# Substitutions in a nanobody designed against a Mesorhizobium Uma2 endonuclease

The target was a Uma2 family endonuclease from Mesorhizobium.

Target sequence: MNIQSRLPTTPDEFLRWNEGREGKREFVNGKVVEMMINVTRNHARIATNTLVALARRLDLARFDVGSADFGVRTPDGIRYPDVYVDHKTDASRGDDLAATEPVMLVEILSSSSYGRDFVEKLADYSKVASLRHYLILSQDDPRAWLWSRGDSSEWTGPKEIVGADEKVELQALAIALDMSELFAGIGH

Starting nanobody, numbered sequentially rather than by an antibody scheme: QVQLVESGGGLVQAGASLRLSCAASGSISLDGVPQAGWYRQAPGKQRELVAAIIVEGGVTNYADSVKGRFTISRDRAKNMVYLQMNSLKPEDTAVYYCNFFHFEDDELELSWGQGTQVTVSS

Backbone model:
Amino acid sequence: MNIQSRLPTTPDEFLRWNEGREGKREFVNGKVVEMMINVTRNHARIATNTLVALARRLDLARFDVGSADFGVRTPDGIRYPDVYVDHKTDASRGDDLAATEPVMLVEILSSSSYGRDFVEKLADYSKVASLRHYLILSQDDPRAWLWSRGDSSEWTGPKEIVGADEKVELQALAIALDMSELFAGIGH
Amino acid sequence: QVQLVESGGGLVQAGASLRLSCAASGSISLDGVPQAGWYRQAPGKQRELVAAIIVEGGVTNYADSVKGRFTISRDRAKNMVYLQMNSLKPEDTAVYYCNFFHFEDDELELSWGQGTQVTVSS
């Protein structure tokens, strides 16, 4: 019990410490950072639409697709993106608390996205070796920003994608997502 | 509204160097800009990435055609982003644009400058 009452000092300690606790937190540069727990209806709908669009197109024997409650290891610590795609490997286990080989991460803009945390998050994700796509989605209209990385390991982007008739091309996954599908049913 | 102004373009001989500068005006600080970059567009071609910098931490990316010759940098105190272009070749001839990926009025925006012409003669 005394170890569980101490604040974690490593990513692995954080993952165990955070399991089953109320609230949302990330682990950034050795510190526990409290996160907002409420999202808007648009945010929740876009997250669901994106998860479904990915799951319909990906081979789920090869990839896990999921939402915000599963951690991603980064050089700065542990983060919880809104949607993730994790490549299944021999190291993957059912009791894992974090992704083993994340290929794609999705963040949906919210009021908590503004400012310095957003800047730091982009820099942190760019250093995740397995990551091939990073997608940011607006919650107000069909707008997206995509970073991609191929075999050269150089990031390109952001590519701004605007409009319901457009597609998000995910070359590393060999799929494309329809913007109309991702933003279906959003309102004001 | 952010306005970006490029400078430093011109006509030079092959093998020469140029330094492009990008100044941000308005209320923006580079501390609030996740990423800045330089793109170029030659006549009849699409705009292509030249170099990008993730402002926090200074991680850079370069197009293969310029790697080892061009260097992107930033000066947070001066709100400036630079592109040092060495060993210029005729195929580097293009209009060069800087951009900022940033928040404006709680909206995420990708802002572009008007461009500066670089012409490299053989």

All structures and effects on binding were computed, not measured.

1. The first candidate carried Asn61→Trp in the binder's CDR2, where the asparagine lay against target Trp155 and hydrogen-bonded to its backbone. The substitution was predicted to be strongly deleterious, and the starting design was retained. No reliable binding mode emerged, so the cause could not be read from the contacts.

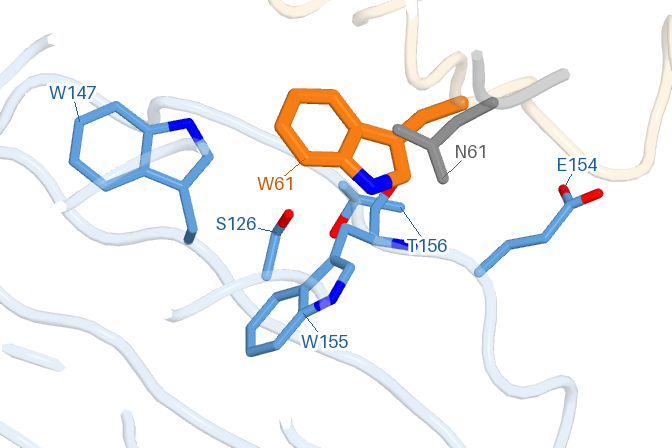
Asn61→Trp near target Ser126, Glu154 and Trp155, with the old side chain in gray, the new one in orange and target residues in blue. Each close-up shows one of several predicted models, with close polar atoms joined by dashes; only those that persist from model to model count as bonds in the text.

2. Gly57→Ile added a branched side chain at a CDR2 position that had no consistent target contact. It was predicted to be highly deleterious and was dropped. The complex could not be modelled with confidence, and no contact of the glycine explained why.

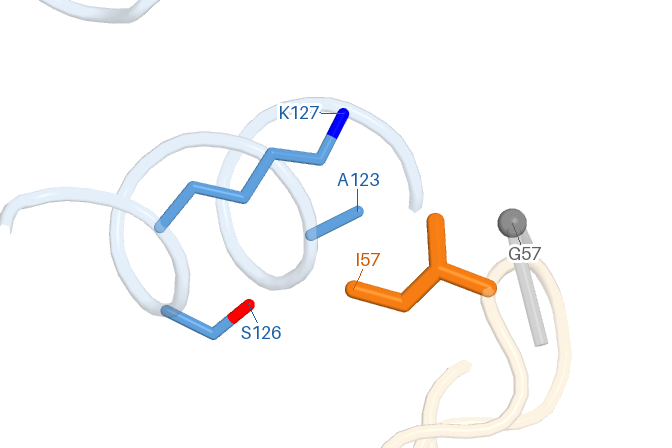
Gly57→Ile near target Ala123, Ser126 and Lys127.

3. Gly32→Ala changed a CDR1 residue that only grazed target Val119. This was predicted to be beneficial, and the candidate became the best design so far. The alanine made no lasting target contact, so the gain may have been indirect, perhaps from a less flexible loop.

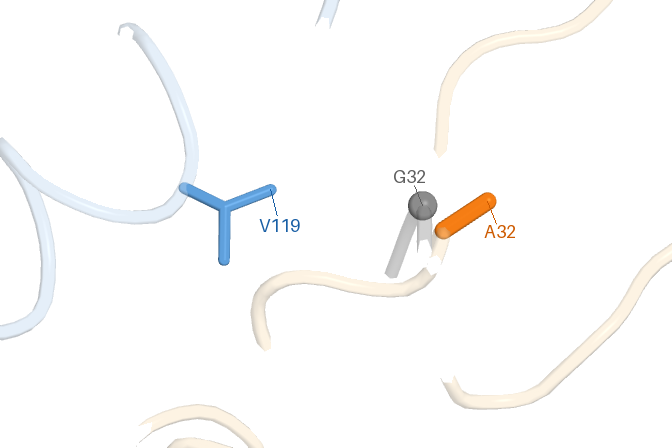
Gly32→Ala near target Val119.

4. Asp106→Asn removed the charge from a CDR3 residue resting against target Tyr114. The substitution was predicted to be strongly deleterious and was not kept. The binder's placement became uncertain. Because the two side chains are similar in size, aspartate's charge or hydrogen-bonding pattern may have supported the loop's shape.

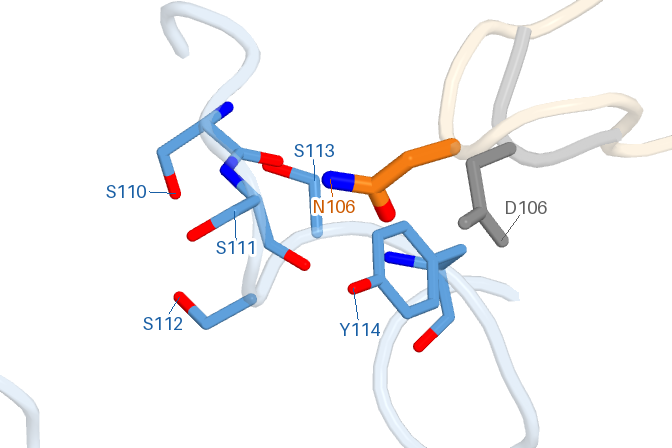
Asp106→Asn, overlaid on the earlier design's pose, beside target Ser110 to Tyr114.

5. Phe101→Leu altered a CDR3 residue seated among target Phe118, Trp145, Trp147 and Pro158. It was predicted to be deleterious, and phenylalanine stayed. Leucine reached only Trp147 and Pro158, suggesting that it underfilled this aromatic pocket. New contacts of binder Pro34, Asn61 and Leu108 with target Leu122, Glu154 and Ile136, respectively, did not compensate.

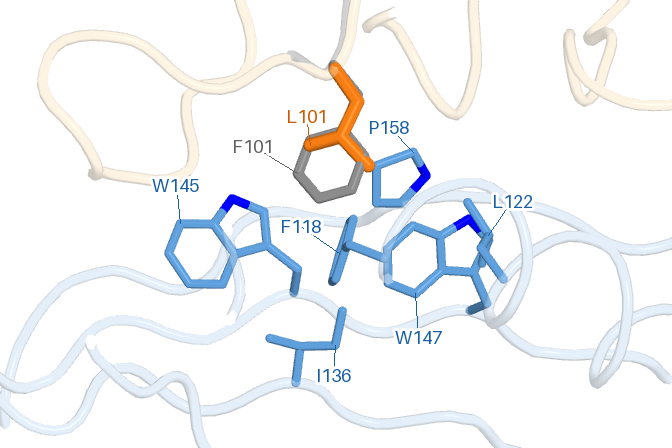
Phe101→Leu among target Phe118, Trp145, Trp147 and Pro158.

6. Gly57→Ile was next made in the design carrying Ala32, where the glycine still lacked a consistent target contact. Here it was predicted to be beneficial and was carried forward. Isoleucine lightly brushed target Arg116 and Ala123. Binder Glu56 lost its packing against target Val119, while target Glu154 lost a hydrogen bond to the backbone of binder Tyr62 and came near the like-charged binder Asp64. These shifts did not explain the gain, but the contrast with candidate 2 suggested a dependence on binder residue 32.

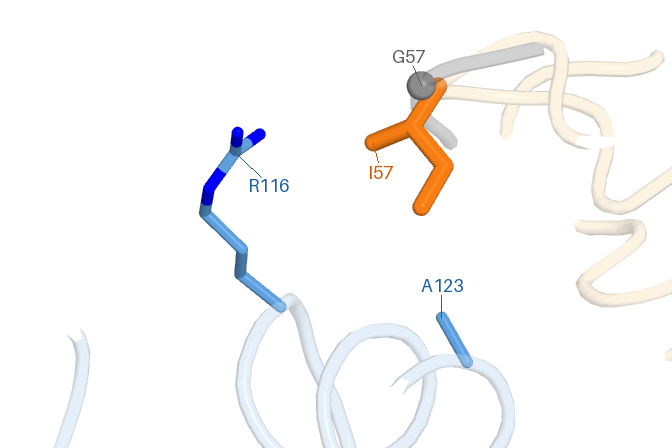
Gly57→Ile near target Arg116 and Ala123, with the previous binder overlaid on the new pose.

7. Ala32→Asp placed a charge at a CDR1 position with no regular partner on the target. The effect was predicted to be neutral, so alanine was retained. Aspartate found no partner either, consistent with a side chain outside the interface.

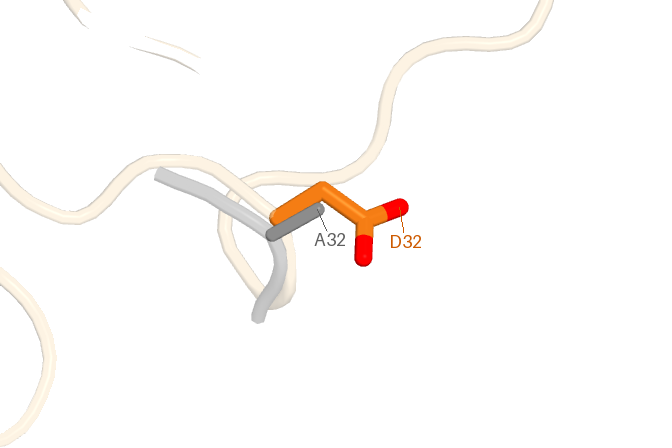
Ala32→Asp, with no target residue close enough to be drawn.

8. Ile54→Val shortened a CDR2 side chain lying against target Leu122 and Ala123. The change was predicted to be severely deleterious and was discarded. No dependable complex was obtained. Isoleucine's extra carbon may have been needed for close nonpolar contact with this target helix.

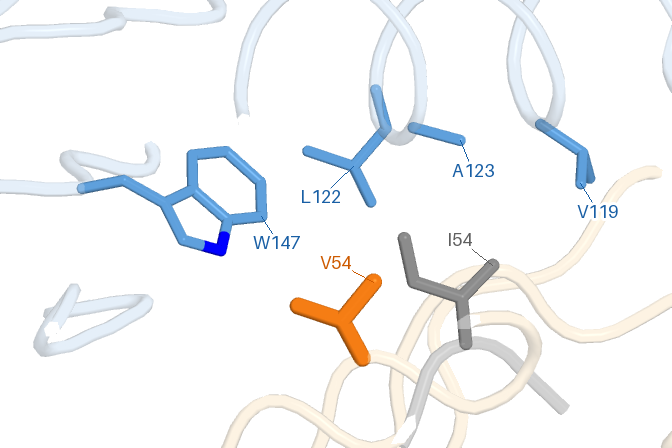
Ile54→Val near target Val119, Leu122 and Ala123.

9. Gln35→Asp replaced a CDR1 residue that hydrogen-bonded to target Trp147 and the backbone of target Gly157. It was predicted to be strongly deleterious and was rejected. The model settled on no clear binding mode. Aspartate is shorter and lacks a side-chain hydrogen-bond donor, so it probably could not bridge the two partners.

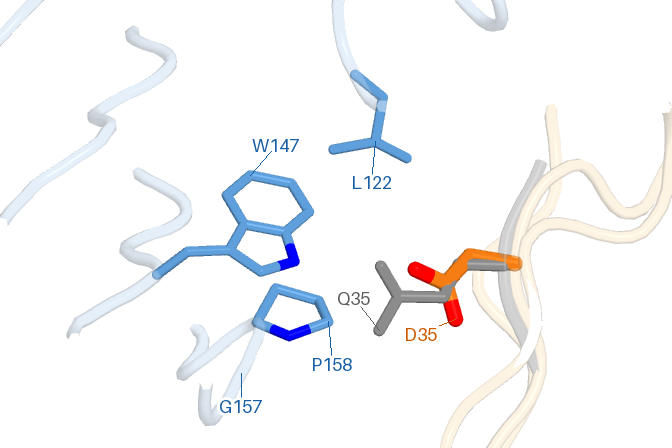
Gln35→Asp, overlaid on the earlier design's pose, near target Trp147 and Gly157.

10. Phe101→Tyr added a hydroxyl to the binder ring that contacted target Phe118, Trp145, Trp147 and Pro158. This was predicted to be highly deleterious, leaving the best design so far unchanged. The candidate could not be placed reliably. Together with the leucine result, this suggested a pocket that suited a full aromatic ring but had no room or partner for a polar tip.

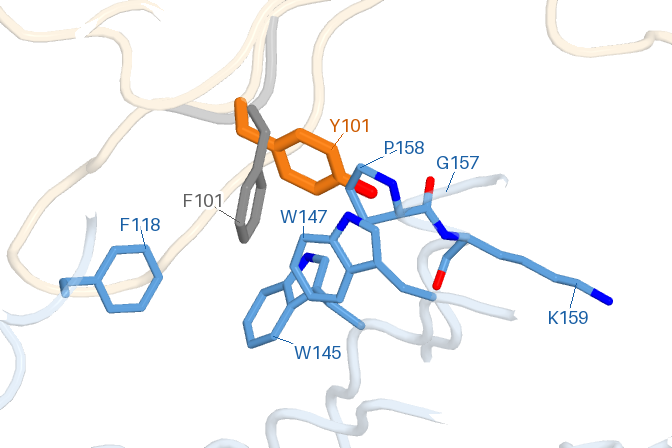
Phe101→Tyr, overlaid on the earlier design's pose, among target Phe118, Trp145, Trp147 and Pro158.

11. Glu56→Lys reversed the charge of a CDR2 residue that formed a salt bridge with target Arg116. The reversal was predicted to be strongly deleterious and was not adopted. No trustworthy complex resulted, plausibly because attraction to the arginine had become repulsion.

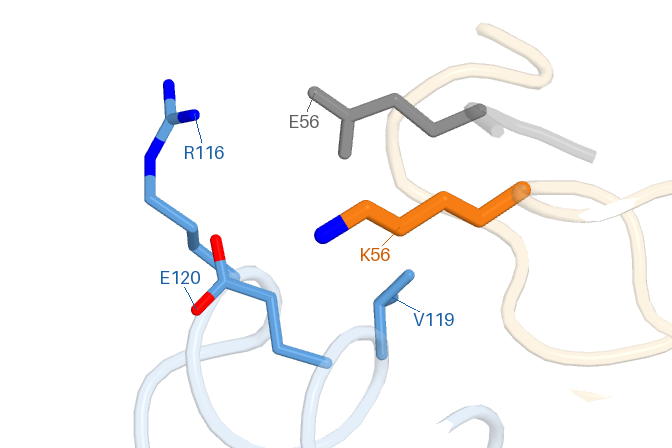
Glu56→Lys near target Arg116, Val119 and Glu120.

12. Gln35→Val put a nonpolar side chain in place of the binder amide linking target Trp147 and Gly157. It was predicted to be severely deleterious, and glutamine remained. The binding mode was unresolved. As with aspartate, the likely cause was the loss of glutamine's reach and paired hydrogen bonds.

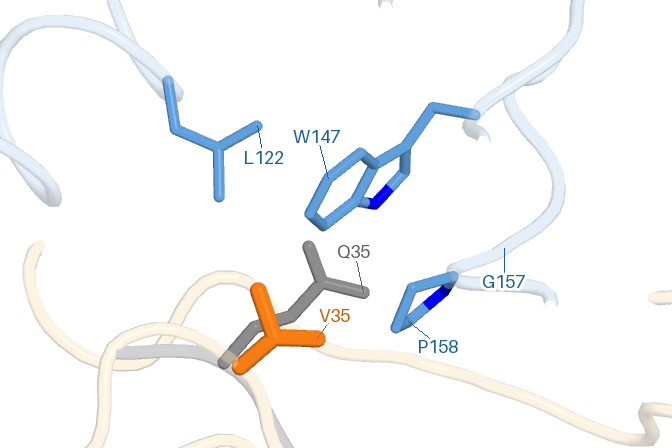
Gln35→Val near target Trp147, Gly157 and Pro158.

13. Asn61→Trp was made in the binder carrying Ala32 and Ile57, where the asparagine still touched target Trp155 and bonded to its backbone. In this setting it was predicted to be beneficial and was kept. Tryptophan spread across target Ser126, Glu154 and Trp155, and binder Asp64 no longer sat near the like-charged target Glu154. Broader packing and reduced repulsion may both have helped, although candidate 1 suggested that the benefit depended on the earlier substitutions.

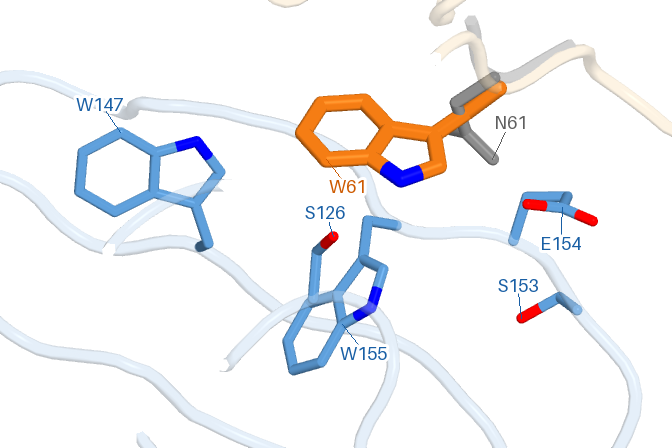
Asn61→Trp near target Ser126, Glu154 and Trp155.

14. Pro34→Leu changed a CDR1 residue in contact with target Phe118 and Val119. The substitution was predicted to be neutral and was not carried forward. Leucine touched only Phe118. Binder Glu107 gained a salt bridge with target Arg143, while binder Phe103 lost contact with target Phe118, so gains and losses may have cancelled.

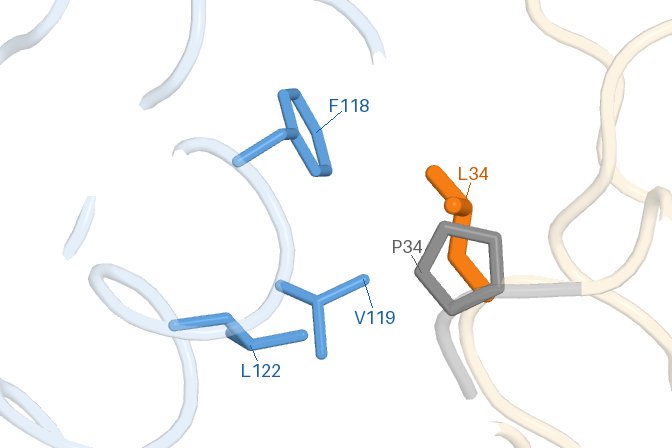
Pro34→Leu near target Phe118, Val119 and Leu122.

15. Phe103→Arg replaced a CDR3 ring that leaned on target Tyr114 and Phe118. It was predicted to be strongly deleterious and was set aside. The binder had no well-defined position on the target. A flexible, charged side chain was probably a poor substitute for ring-to-ring packing.

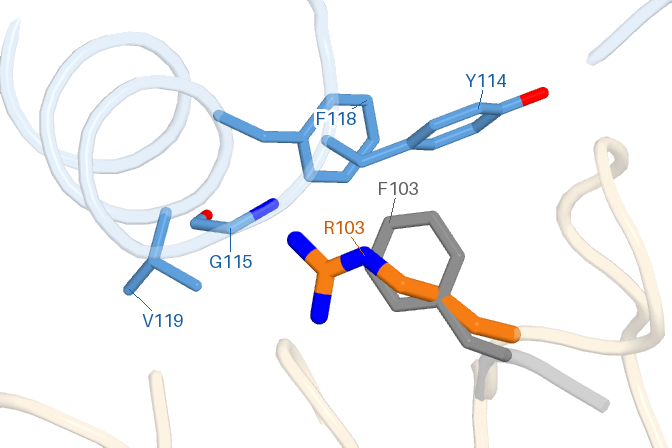
Phe103→Arg, overlaid on the earlier design's pose, near target Tyr114 and Phe118.

16. Glu109→His altered a CDR3 residue in marginal contact with target Arg143 and Glu160. This was predicted to be highly deleterious, so glutamate was kept. No reliable complex was found. Such light contacts did not account for so large an effect, although attraction to target Arg143 may have mattered.

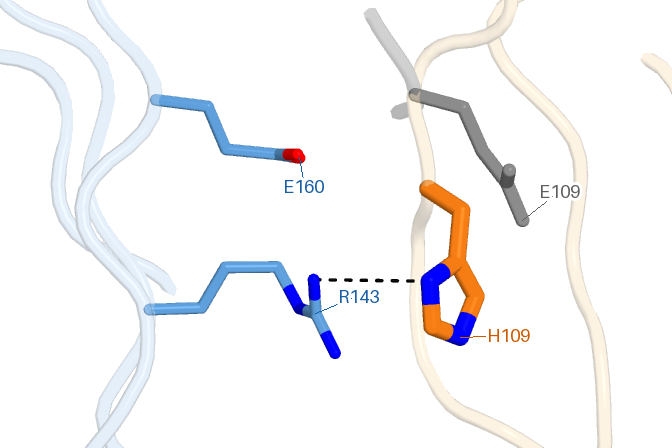
Glu109→His near target Arg143 and Glu160.

17. Leu110→Tyr enlarged a CDR3 side chain nestled against target Pro158 and Glu160. The substitution was predicted to be severely deleterious and was dropped. The modelled arrangement was uncertain, possibly because the longer, rigid ring did not fit the space that leucine occupied.

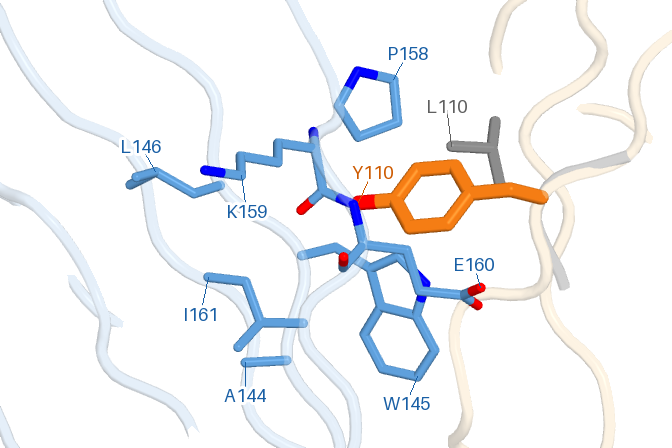
Leu110→Tyr, overlaid on the earlier design's pose, near target Trp145, Pro158 and Glu160.

18. Pro34→Ile replaced the CDR1 proline that rested on target Phe118 and Val119. It was predicted to be beneficial and was adopted. Isoleucine kept both contacts. As with leucine, binder Glu107 gained a salt bridge with target Arg143, and binder Phe103 lost contact with target Phe118. Continued packing against target Val119 was therefore the likely difference between the two isomers.

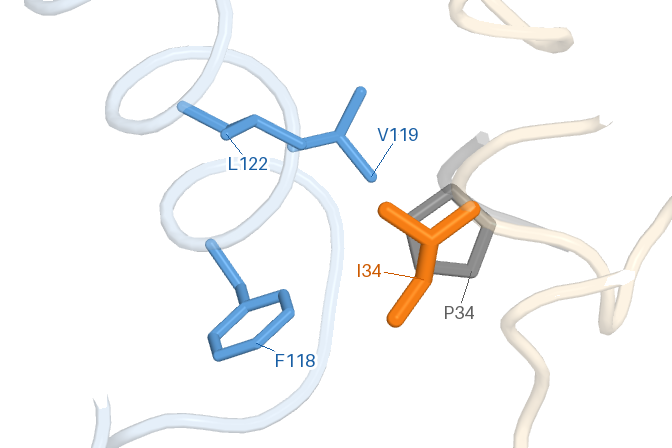
Pro34→Ile near target Phe118, Val119 and Leu122.

The best design overall was candidate 18, which carried Gly32→Ala + Pro34→Ile + Gly57→Ile + Asn61→Trp. Together these substitutions were predicted to be strongly beneficial relative to the starting nanobody, and the interface was modelled with confidence.

Final sequence: QVQLVESGGGLVQAGASLRLSCAASGSISLDAVIQAGWYRQAPGKQRELVAAIIVEIGVTWYADSVKGRFTISRDRAKNMVYLQMNSLKPEDTAVYYCNFFHFEDDELELSWGQGTQVTVSS

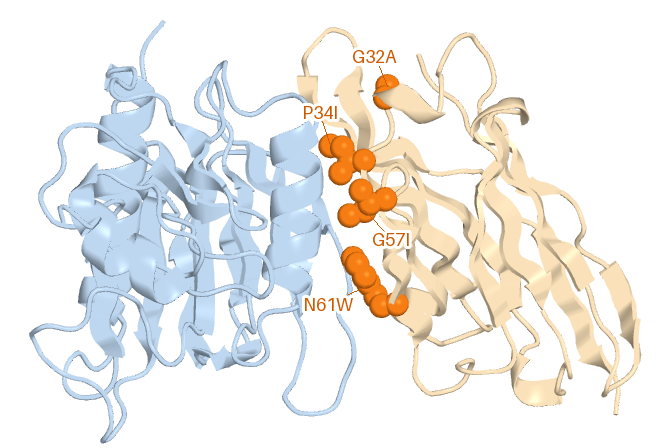
The final complex, with the target in pale blue, the binder in pale orange and side chains that differ from the start as orange spheres.

Against this target, the predictions favored a closely fitted nonpolar core supplied by CDR3. Binder Phe101 filled the pocket formed by target Phe118, Trp145, Trp147 and Pro158. Around it, binder Phe103 met target Tyr114, and binder Leu110 met target Pro158 and Glu160. Binder Leu108, which was never varied, lay against target Leu109, Phe118 and Trp145. Isoleucines at binder positions 34, 54 and 57 suited the target helix from Phe118 to Ala123, and tryptophan at position 61 suited the target loop at Glu154 and Trp155. Binder Ile57 was favored only once Ala32 was present, and Trp61 only in the design carrying both.

The predictions also favored keeping the binder's polar anchors: Gln35 for hydrogen bonds to target Trp147 and Gly157, and Glu56 opposite target Arg116. Binder Glu107 added a salt bridge to target Arg143, although its contribution was not tested alone. The binder changes to avoid, according to the predictions, were shortening Gln35 or Ile54, shrinking or hydroxylating Phe101, placing arginine at 103 or tyrosine at 110, and giving up the negative charge at 56, 106 or 109.